The target was VP5 from an unclassified Microviridae virus, possibly a single domain of it: MTLEIYAIKDELAGTFGNLMIMNPKVVQRTFKWLTAETEKADCDDKRIYKMGIYDNETGQIQSQTPELVYNMEQEKKAMEEK

The starting binder was an antibody Fv with heavy-chain and light-chain variable domains: VH: DVQLQESGPSLVKPSQTLSLTCSVTGDSINSKSWSWIRKFPGNRLEYMGYVNSDGSTYYNPSLKSRISITRDTSKNQYYLDLNSVTTEDTATYYCANGFGRYWGQGTLVTVSA VL: DIVLTQSPATLSVTPGNSVSLSCRASQSVDYGLHWYQQKSHESPRLLIKFVFFLDSGIPSRFSGSGSGTDFTLSINSVETEDFGMYFCQQRGKKPYTFGGGTKLEIK

Predicted structure:
């Protein structure tokens, strides 16, 4: 099964946090729930990037240039405006 | 900044109603959900239920005939009522925000004759 | 109800060593698995939400992994302040349930 590798970047600090290996089929819903359950101050400057893929049958890891997949700050602001 | 504090009796007799208050400061209770959790002797935790921002409630089915969670938005408080208690309801009772980041200090309630 | 089974019940470790705590669910909870620490006479402290995500102010020596039914909390280089009880909680399916806990104690 091909999994995807993600990390949250603190854009103010310029650093990525821990790698998270996740099933891509459910990640967008999970990121939305995470953002809803996170206080606005902790969402500020936070964006989630795809860092690569991991095939758990072959053991192959393929890195990539970090690709933005979810903006916690922007999504939290949108949630609070509704 | 968000603080929660439980208050109520520490001793309740069997068959009575256990009534607790959670006082919330640093946030409005009508904008979020708020829960009650209890910890039994022996470190077993039970999620009892919550009240939503719109006033709707959820109760653990194991308690649904005995539990009521209400709120008073003017006092920024919410409440637990547990009817017909027995010694098995002896526990430390916690109030907490809905996603469990902020907890009260807990209050031990002993049910004893 | 979804039963969460934590193992081991007690884990003895010398400070500076690393540990892993297990939580297994009787049914899939996807990523709706959270970890709490509770020290004696204190309220539970949220450590990790949604399997991976450290709550604000939690040291980076804590990490989480897993999905579905099999979850792990790891602590790299255990410090003396880390001793206490650890509980997993699922919020993927009502009723929300807790694991029985793992006691982390000094060896």
């Amino acid at each position: 099964m091909t999994l995807e590798i993600y990390a949250i970047k603190d854009e103010l600090a310029g650093t990525f946090g821990n790698l998270m290996i996740m099933n891509p089929k459910v990640v967008q819903r999970t990121f939305k729930w995470l953002t809803a359950e996170t206080e606005k101050a902790d969402c500020d400057d936070k964006r989630i990037y795809k860092m690569g893929i991991y095939d758990n049958e072959t053991g192959q890891i393929q890195s990539q240039t970090p690709e933005l997949v979810y903006n916690m700050e922007q999504e939290k602001k949108a949630m609070e405006e509704k | 900044d968000v603080q929660l504090q439980e208050s109520g009796p520490s001793l309740v007799k069997p068959s009575q109603t256990l009534s607790l208050t959670c006082s919330v400061t640093g946030d409005s209770i009508n904008s979020k959900s708020w829960s009650w959790i209890r910890k039994f002797p022996g470190n077993r935790l039970e999620y009892m239920g919550y009240v939503n921002s719109d006033g709707s409630t959820y109760y653990n089915p194991s308690l649904k005939s005995r539990i009521s969670i209400t709120r008073d938005t003017s006092k920024n408080q919410y409440y637990l009522d547990l009817n017909s208690v027995t010694t098995e309801d002896t526990a430390t009772y916690y109030c907490a925000n809905g996603f469990g980041r902020y907890w009260g200090q807990g209050t031990l309630v002993t049910v004893s004759a | 109800d979804i039963v969460l089974t934590q193992s081991p019940a007690t884990l003895s470790v010398t400070p500076g060593n690393s540990v892993s705590l297990s939580c297994r669910a009787s049914q899939s909870v996807d990523y709706g698995l959270h970890w709490y620490q509770q020290k004696s006479h204190e309220s539970p402290r949220l450590l990790i939400k949604f399997v991976f995500f450290l709550d604000s102010g939690i040291p980076s020596r804590f990490s989480g992994s897993g999905s579905g039914t099999d979850f792990t909390l790891s602590i790299n280089s255990v410090e003396t302040e880390d001793f206490g009880m650890y509980f997993c909680q699922q919020r993927g399916k009502k009723p929300y349930t807790f694991g029985g806990g793992t006691k982390l104690e000094i060896k």

Residues are numbered sequentially along each chain shown, not by an antibody convention. All structures and binding outcomes were computed rather than measured, with each verdict resting on how a predicted interface scored.

The site had a hydrophobic patch formed by target strand residues I8, M20 and M22 and helix residues W33 and L34. Light-chain Y31, in CDR-L1, and F50, F52 and F53, in CDR-L2, covered it. Around the patch lay the charged target residues R29, E37, E39 and D42. Light-chain D30 paired with R29, while in CDR-H3, heavy-chain F99 rested against E37, R101 formed salt bridges with E39 and D42, and Y102 hydrogen-bonded to E39.

Each variant was made from the baseline, the best design up to that point.

## Variant 1: light-chain F52K

Light-chain F52, which lay against target M20 and M22, was changed to lysine. Predicted affinity was far lower, and the baseline stayed. The variant could not be placed on the target with confidence, so its contacts were unknown. Methionines pack well against aromatic rings, and a charged amine was probably a poor replacement on this nonpolar surface.

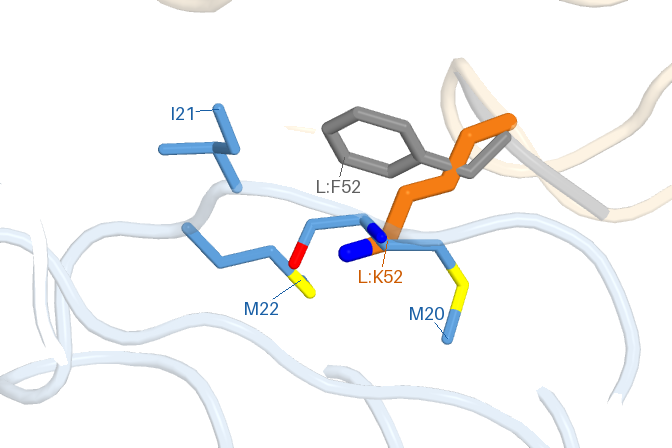
Light-chain F52K is laid onto the baseline pose near target M20, I21 and M22, with the old side chain gray, the new one orange and target residues blue. In every panel, a dashed line is a polar contact in that particular model; some don't hold up in repeat predictions, and the text doesn't count them.

## Variant 2: heavy-chain N30T

Threonine replaced heavy-chain N30, a CDR-H1 residue with no consistent target contact. The score was essentially unchanged, and the substitution was not kept. T30 did not engage the target either, which likely explained the indifference. A salt bridge appeared between heavy-chain K32 and target E39, without evident benefit.

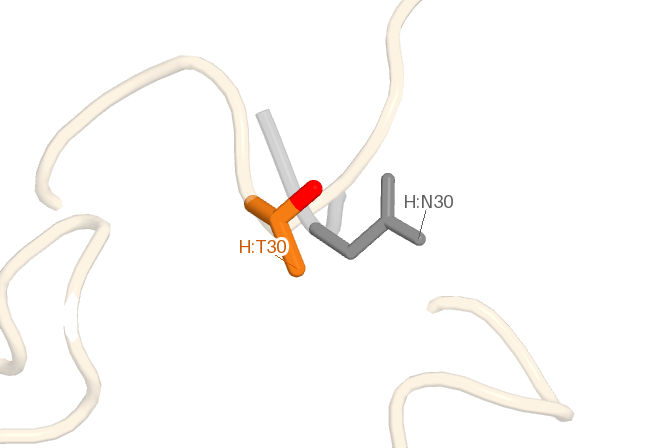
Heavy-chain N30T is shown with no target residue close enough to draw.

## Variant 3: light-chain S56N

Light-chain S56, in CDR-L2, only grazed target D42 and was changed to asparagine. Predicted affinity stayed about level, so serine remained. N56 lay against D42 and hydrogen-bonded to it. Polar groups give up bonds to water when they pair, which may be why the added contact brought no clear gain.

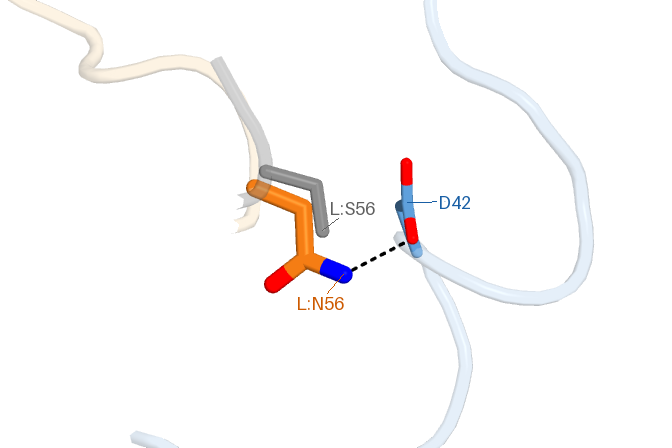
Light-chain S56N is shown beside target D42.

## Variant 4: light-chain Y31K

Lysine took the place of light-chain Y31, which had contacted target M22, N23, V26 and T30 and hydrogen-bonded to the N23 backbone. This variant was far inferior by the score and was dropped. No reliable binding geometry emerged. Tyrosine offered both a broad ring and a hydrogen-bonding group, a combination that a slender, charged lysine presumably could not reproduce.

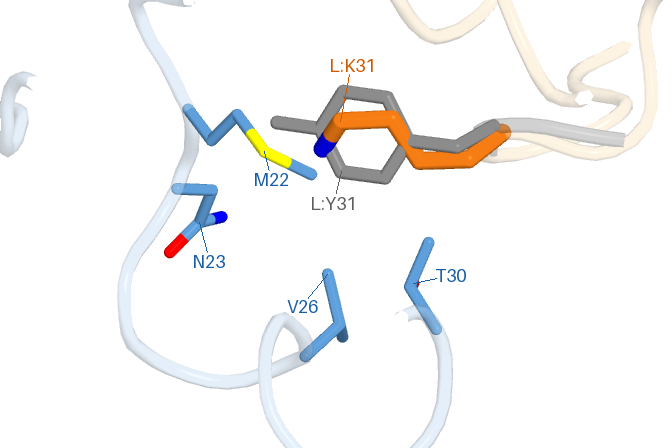
Light-chain Y31K is laid onto the baseline pose with target M22, N23, V26 and T30.

## Variant 5: light-chain K49H

The framework residue light-chain K49, which leaned on target L34 and hydrogen-bonded to T38, became histidine. The result was lower predicted affinity, and lysine was retained. H49 still touched L34 but lost the bond to T38. The shorter, stiffer histidine probably could not reach both partners.

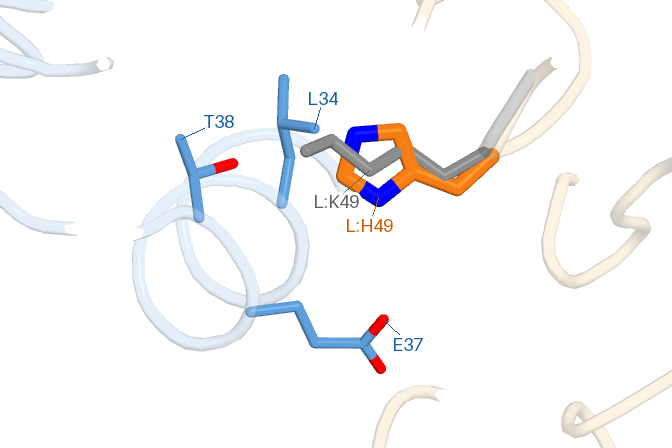
Light-chain K49H is shown with target L34, E37 and T38.

## Variant 6: light-chain D30F

Light-chain D30, the CDR-L1 salt-bridge partner of target R29, was changed to phenylalanine. By the score the variant was inferior, so it was set aside. F30 made no lasting contact with the target. Aromatic rings can stack against arginine, but that was not seen here, and leaving R29 without this polar partner was the likely cost.

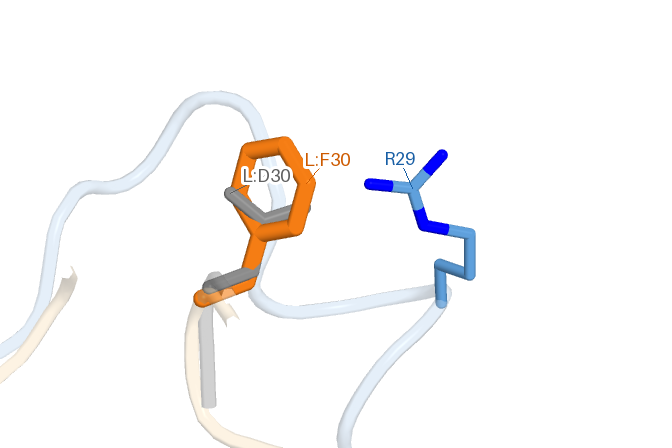
Light-chain D30F is shown beside target R29.

## Variant 7: light-chain F53Y

This substitution added a hydroxyl to light-chain F53, whose ring sat among target I8, M20, F31 and L34. Predicted affinity came out much lower, leaving the baseline in place. The modelled complex was too uncertain to assign contacts to Y53. One plausible reading was that this hydrophobic pocket could accommodate neither the extra length nor a buried polar group.

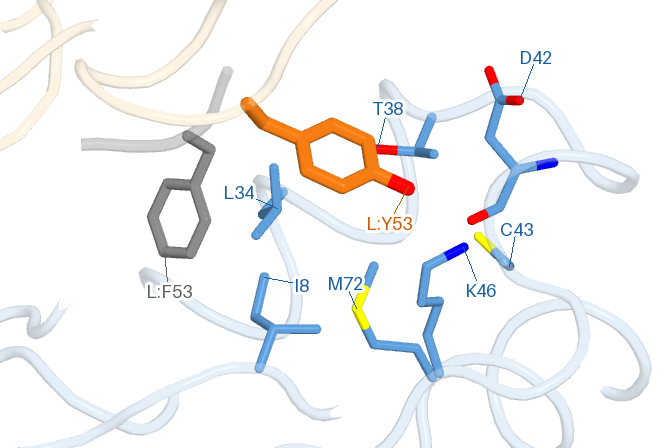
Light-chain F53Y is shown with target residues including I8, L34, T38 and D42.

## Variant 8: heavy-chain F99Y / light-chain F53V

Two substitutions came together. Heavy-chain F99, which rested on target E37, became tyrosine, and light-chain F53, among target I8, M20, F31 and L34, became valine. The pair was far superior by the score and became the baseline.

Y99 kept the E37 contact, and also packed against E39 and hydrogen-bonded to it. V53 touched only I8 and L34. A hydroxyl may have suited the acidic edge of the site, and a compact nonpolar side chain may have fitted the pocket more easily than either ring. Neither substitution was tested alone, so the credit could not be divided.

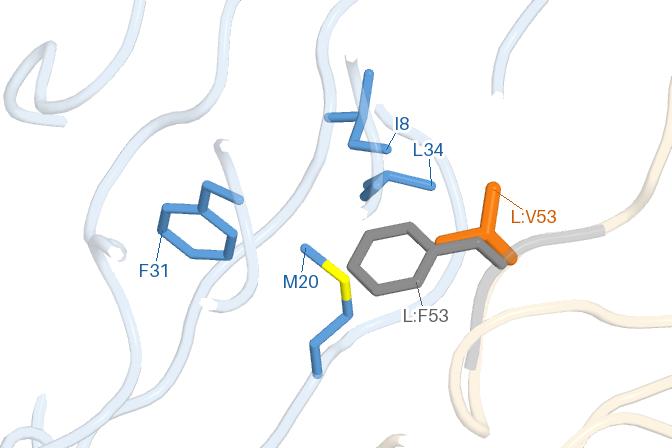
Light-chain F53V is shown with target I8, M20, F31 and L34.

## Variant 9: light-chain D30Q

Light-chain D30, still salt-bridged to target R29, was replaced by glutamine. The variant scored about the same as the new baseline and was not adopted. Q30 hydrogen-bonded to R29. Set beside the phenylalanine result, this suggested that a neutral side chain could serve here, provided it kept a polar contact with the arginine.

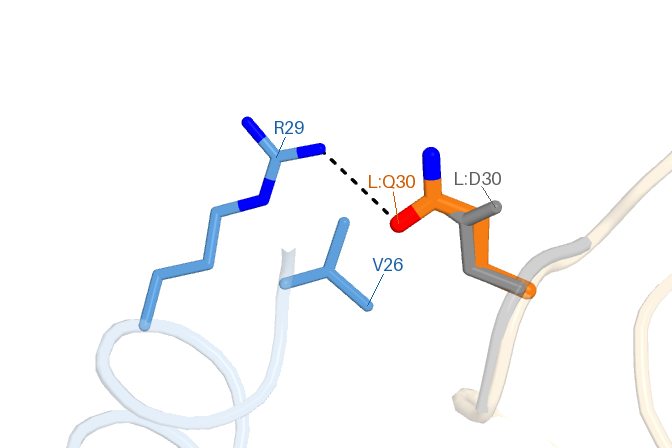
Light-chain D30Q is shown with target V26 and R29.

## Variant 10: light-chain G32D

Aspartate was introduced at light-chain G32, a CDR-L1 residue in marginal contact with target W33. Predicted affinity was far lower, and glycine stayed. The variant had no dependable placement, so contacts could not explain the loss. There may have been no room for a charged side chain beside the tryptophan, or the loop may have needed a backbone shape that glycine allows.

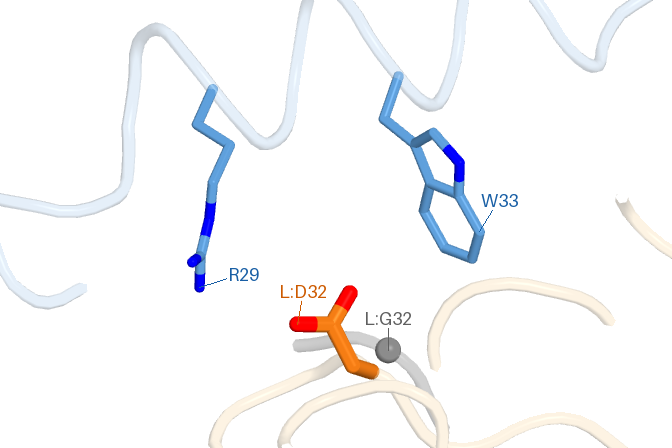
Light-chain G32D is shown with target R29 and W33.

## Variant 11: light-chain D30E

Light-chain D30, paired with target R29, was lengthened by one methylene to glutamate. Predicted affinity was higher, and the substitution joined the baseline.

E30 preserved the salt bridge. Elsewhere, heavy-chain Y99 exchanged its hydrogen bond to target E39 for one to the A36 backbone, and light-chain K49 gained packing against target T38. Glutamine had similar reach and made no difference, so length and charge together probably mattered, perhaps by letting the rest of the interface settle while R29 stayed paired.

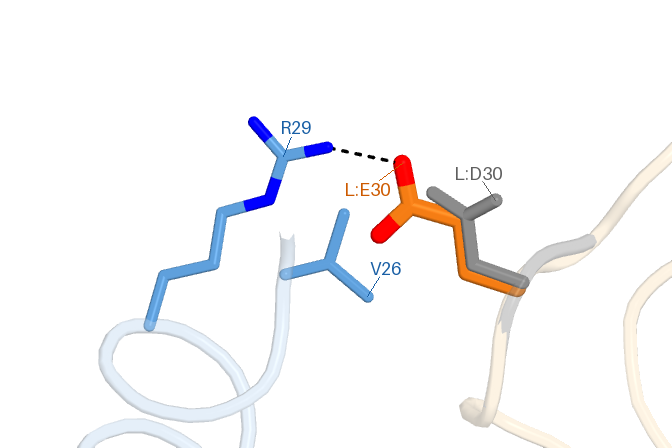
Light-chain D30E is shown with target V26 and R29.

## Variant 12: heavy-chain Y99S / light-chain L54F

Serine replaced heavy-chain Y99, which had lain against target E37 and E39 and bonded to the A36 backbone. In CDR-L2, phenylalanine replaced light-chain L54, which had only brushed target N18. The combination was inferior by the score, and neither substitution was kept.

S99 scarcely reached E37 and E39, F54 found no regular partner, and light-chain K49 lost its packing against target T38. Removal of the tyrosine ring was a plausible cause, but its effect could not be separated from that of L54F.

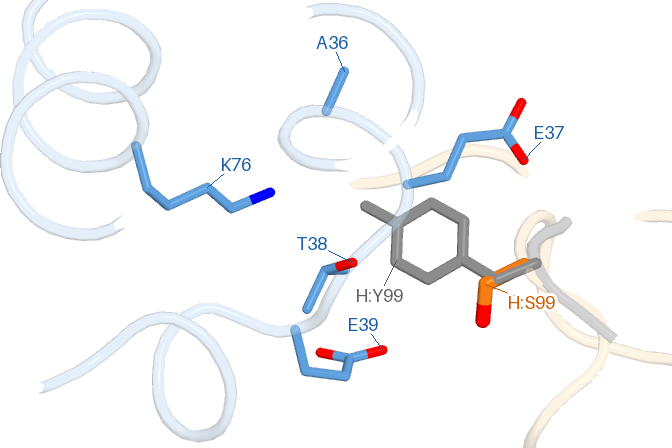
Heavy-chain Y99S is shown with target residues including A36, E37, T38 and E39.

## Variant 13: heavy-chain N30T

Heavy-chain N30, still without a stable target contact, was changed to threonine again, now on the updated baseline. Predicted affinity hardly moved, and asparagine remained. T30 also lacked a target partner. Heavy-chain Y102 gained packing against target E39 while light-chain K49 lost it against T38, shifts that were apparently minor or offsetting.

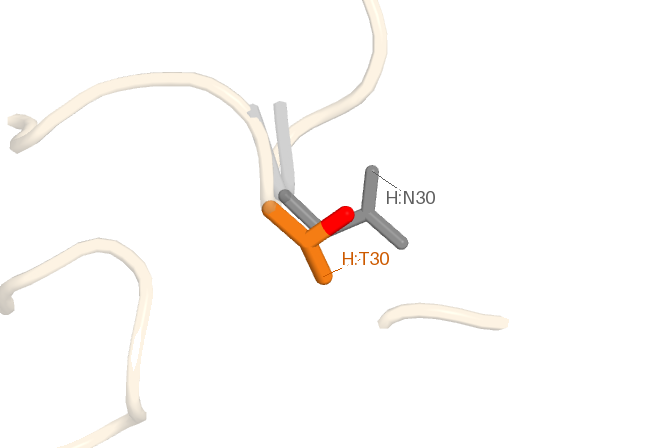
Heavy-chain N30T is shown with no target residue within drawing range.

## Variant 14: light-chain F52S

Light-chain F52, which covered target M20 and M22, was cut down to serine. The score placed this variant far below the baseline, and it was discarded. S52 made only glancing contact with target N18, L19 and M20. Light-chain V53 picked up a contact with M20, and light-chain K49 lost its packing against T38. Since both lysine and serine fared badly at position 52, the methionines most likely needed a large hydrophobic partner.

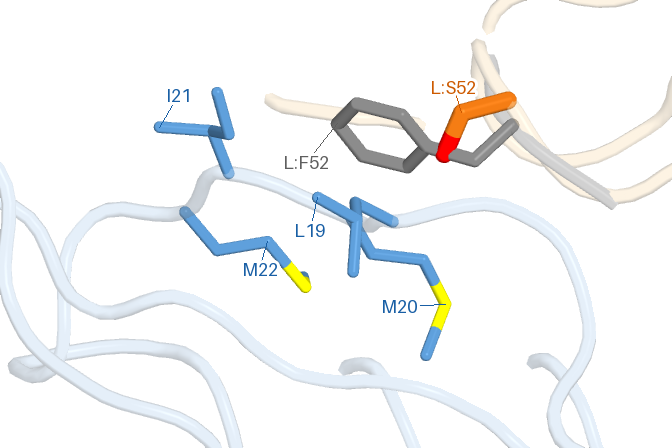
Light-chain F52S is shown with target L19, M20, I21 and M22.

## Variant 15: heavy-chain G98I

Isoleucine replaced heavy-chain G98, a CDR-H3 residue with no persistent target contact. The variant proved superior by the score and became the baseline.

I98 made no persistent contact either, so direct packing did not explain the gain. Heavy-chain D27 no longer sat close to the like-charged target E39, and heavy-chain Y99 lost its bond to the target A36 backbone. The branched side chain may have stiffened or repositioned the loop, and reduced repulsion may have helped, but both ideas remained conjecture.

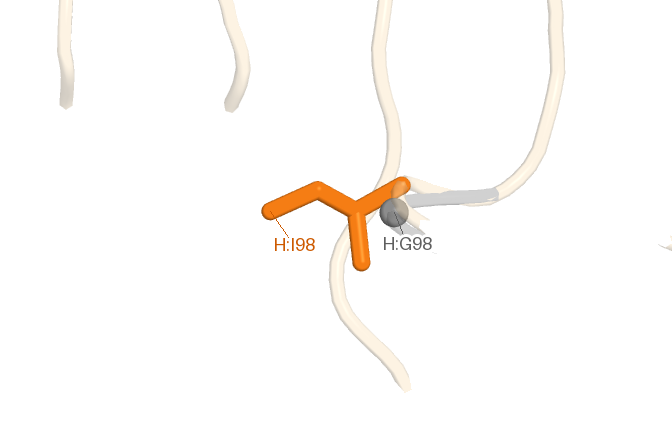
Heavy-chain G98I is shown with no target residue near enough to include.

## Variant 16: heavy-chain K32R

Heavy-chain K32, in CDR-H1, formed a salt bridge with target E39 in this baseline and was changed to arginine. There was no appreciable change in predicted affinity, so lysine stayed. R32 made the same bridge, suggesting that either positive side chain could serve.

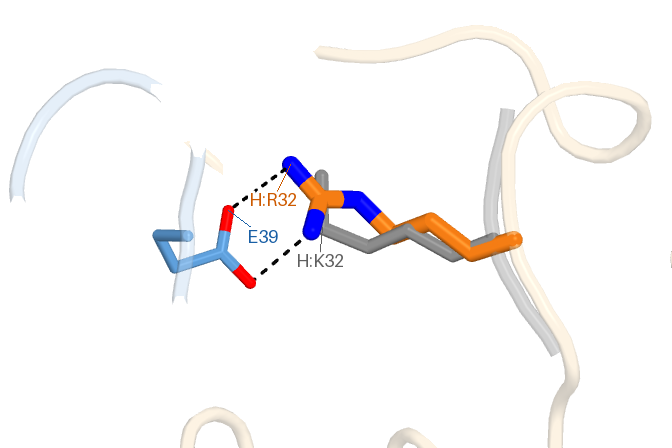
Heavy-chain K32R is shown beside target E39.

## The resulting design and the target's preferences

The best design overall was variant 15: VH: DVQLQESGPSLVKPSQTLSLTCSVTGDSINSKSWSWIRKFPGNRLEYMGYVNSDGSTYYNPSLKSRISITRDTSKNQYYLDLNSVTTEDTATYYCANIYGRYWGQGTLVTVSA VL: DIVLTQSPATLSVTPGNSVSLSCRASQSVEYGLHWYQQKSHESPRLLIKFVFVLDSGIPSRFSGSGSGTDFTLSINSVETEDFGMYFCQQRGKKPYTFGGGTKLEIK

It carried heavy-chain G98I/F99Y and light-chain D30E/F53V. Its predicted affinity was far higher than that of the starting binder, and its interface was modelled with confidence.

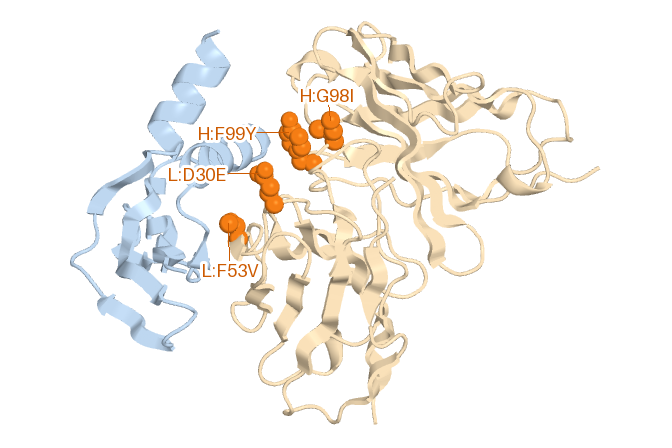
The whole final complex is shown with the target pale blue, the binder pale orange and side chains that differ from the start as orange spheres.

The predictions favored a hydrophobic center supplied by the light chain. Aromatic side chains were preferred at light-chain Y31, against target M22, V26 and T30 and bonded to the N23 backbone, and at F52, against target M20 and M22. Light-chain F50 covered target W33, L34 and E37 but was never varied. Lysine at light-chain 49 spanned target L34 and T38. A compact light-chain V53 against target I8 and L34 was favored jointly with heavy-chain Y99 against E37, and isoleucine was preferred to glycine at heavy-chain 98, apparently indirectly.

Around that center, the predictions favored complementary charges. Glutamate at light-chain 30 suited target R29 best, and lysine or arginine at heavy-chain 32 suited E39. Heavy-chain R101 paired with target D42, light-chain R91 paired with E37, and heavy-chain Y102 lay against E39, though none of these was varied.

The changes the predictions argued against were lysine at light-chain 31, lysine or serine at 52, tyrosine at 53, aspartate in place of G32, and light-chain substitutions at 30 or 49 that gave up contact with target R29 or T38.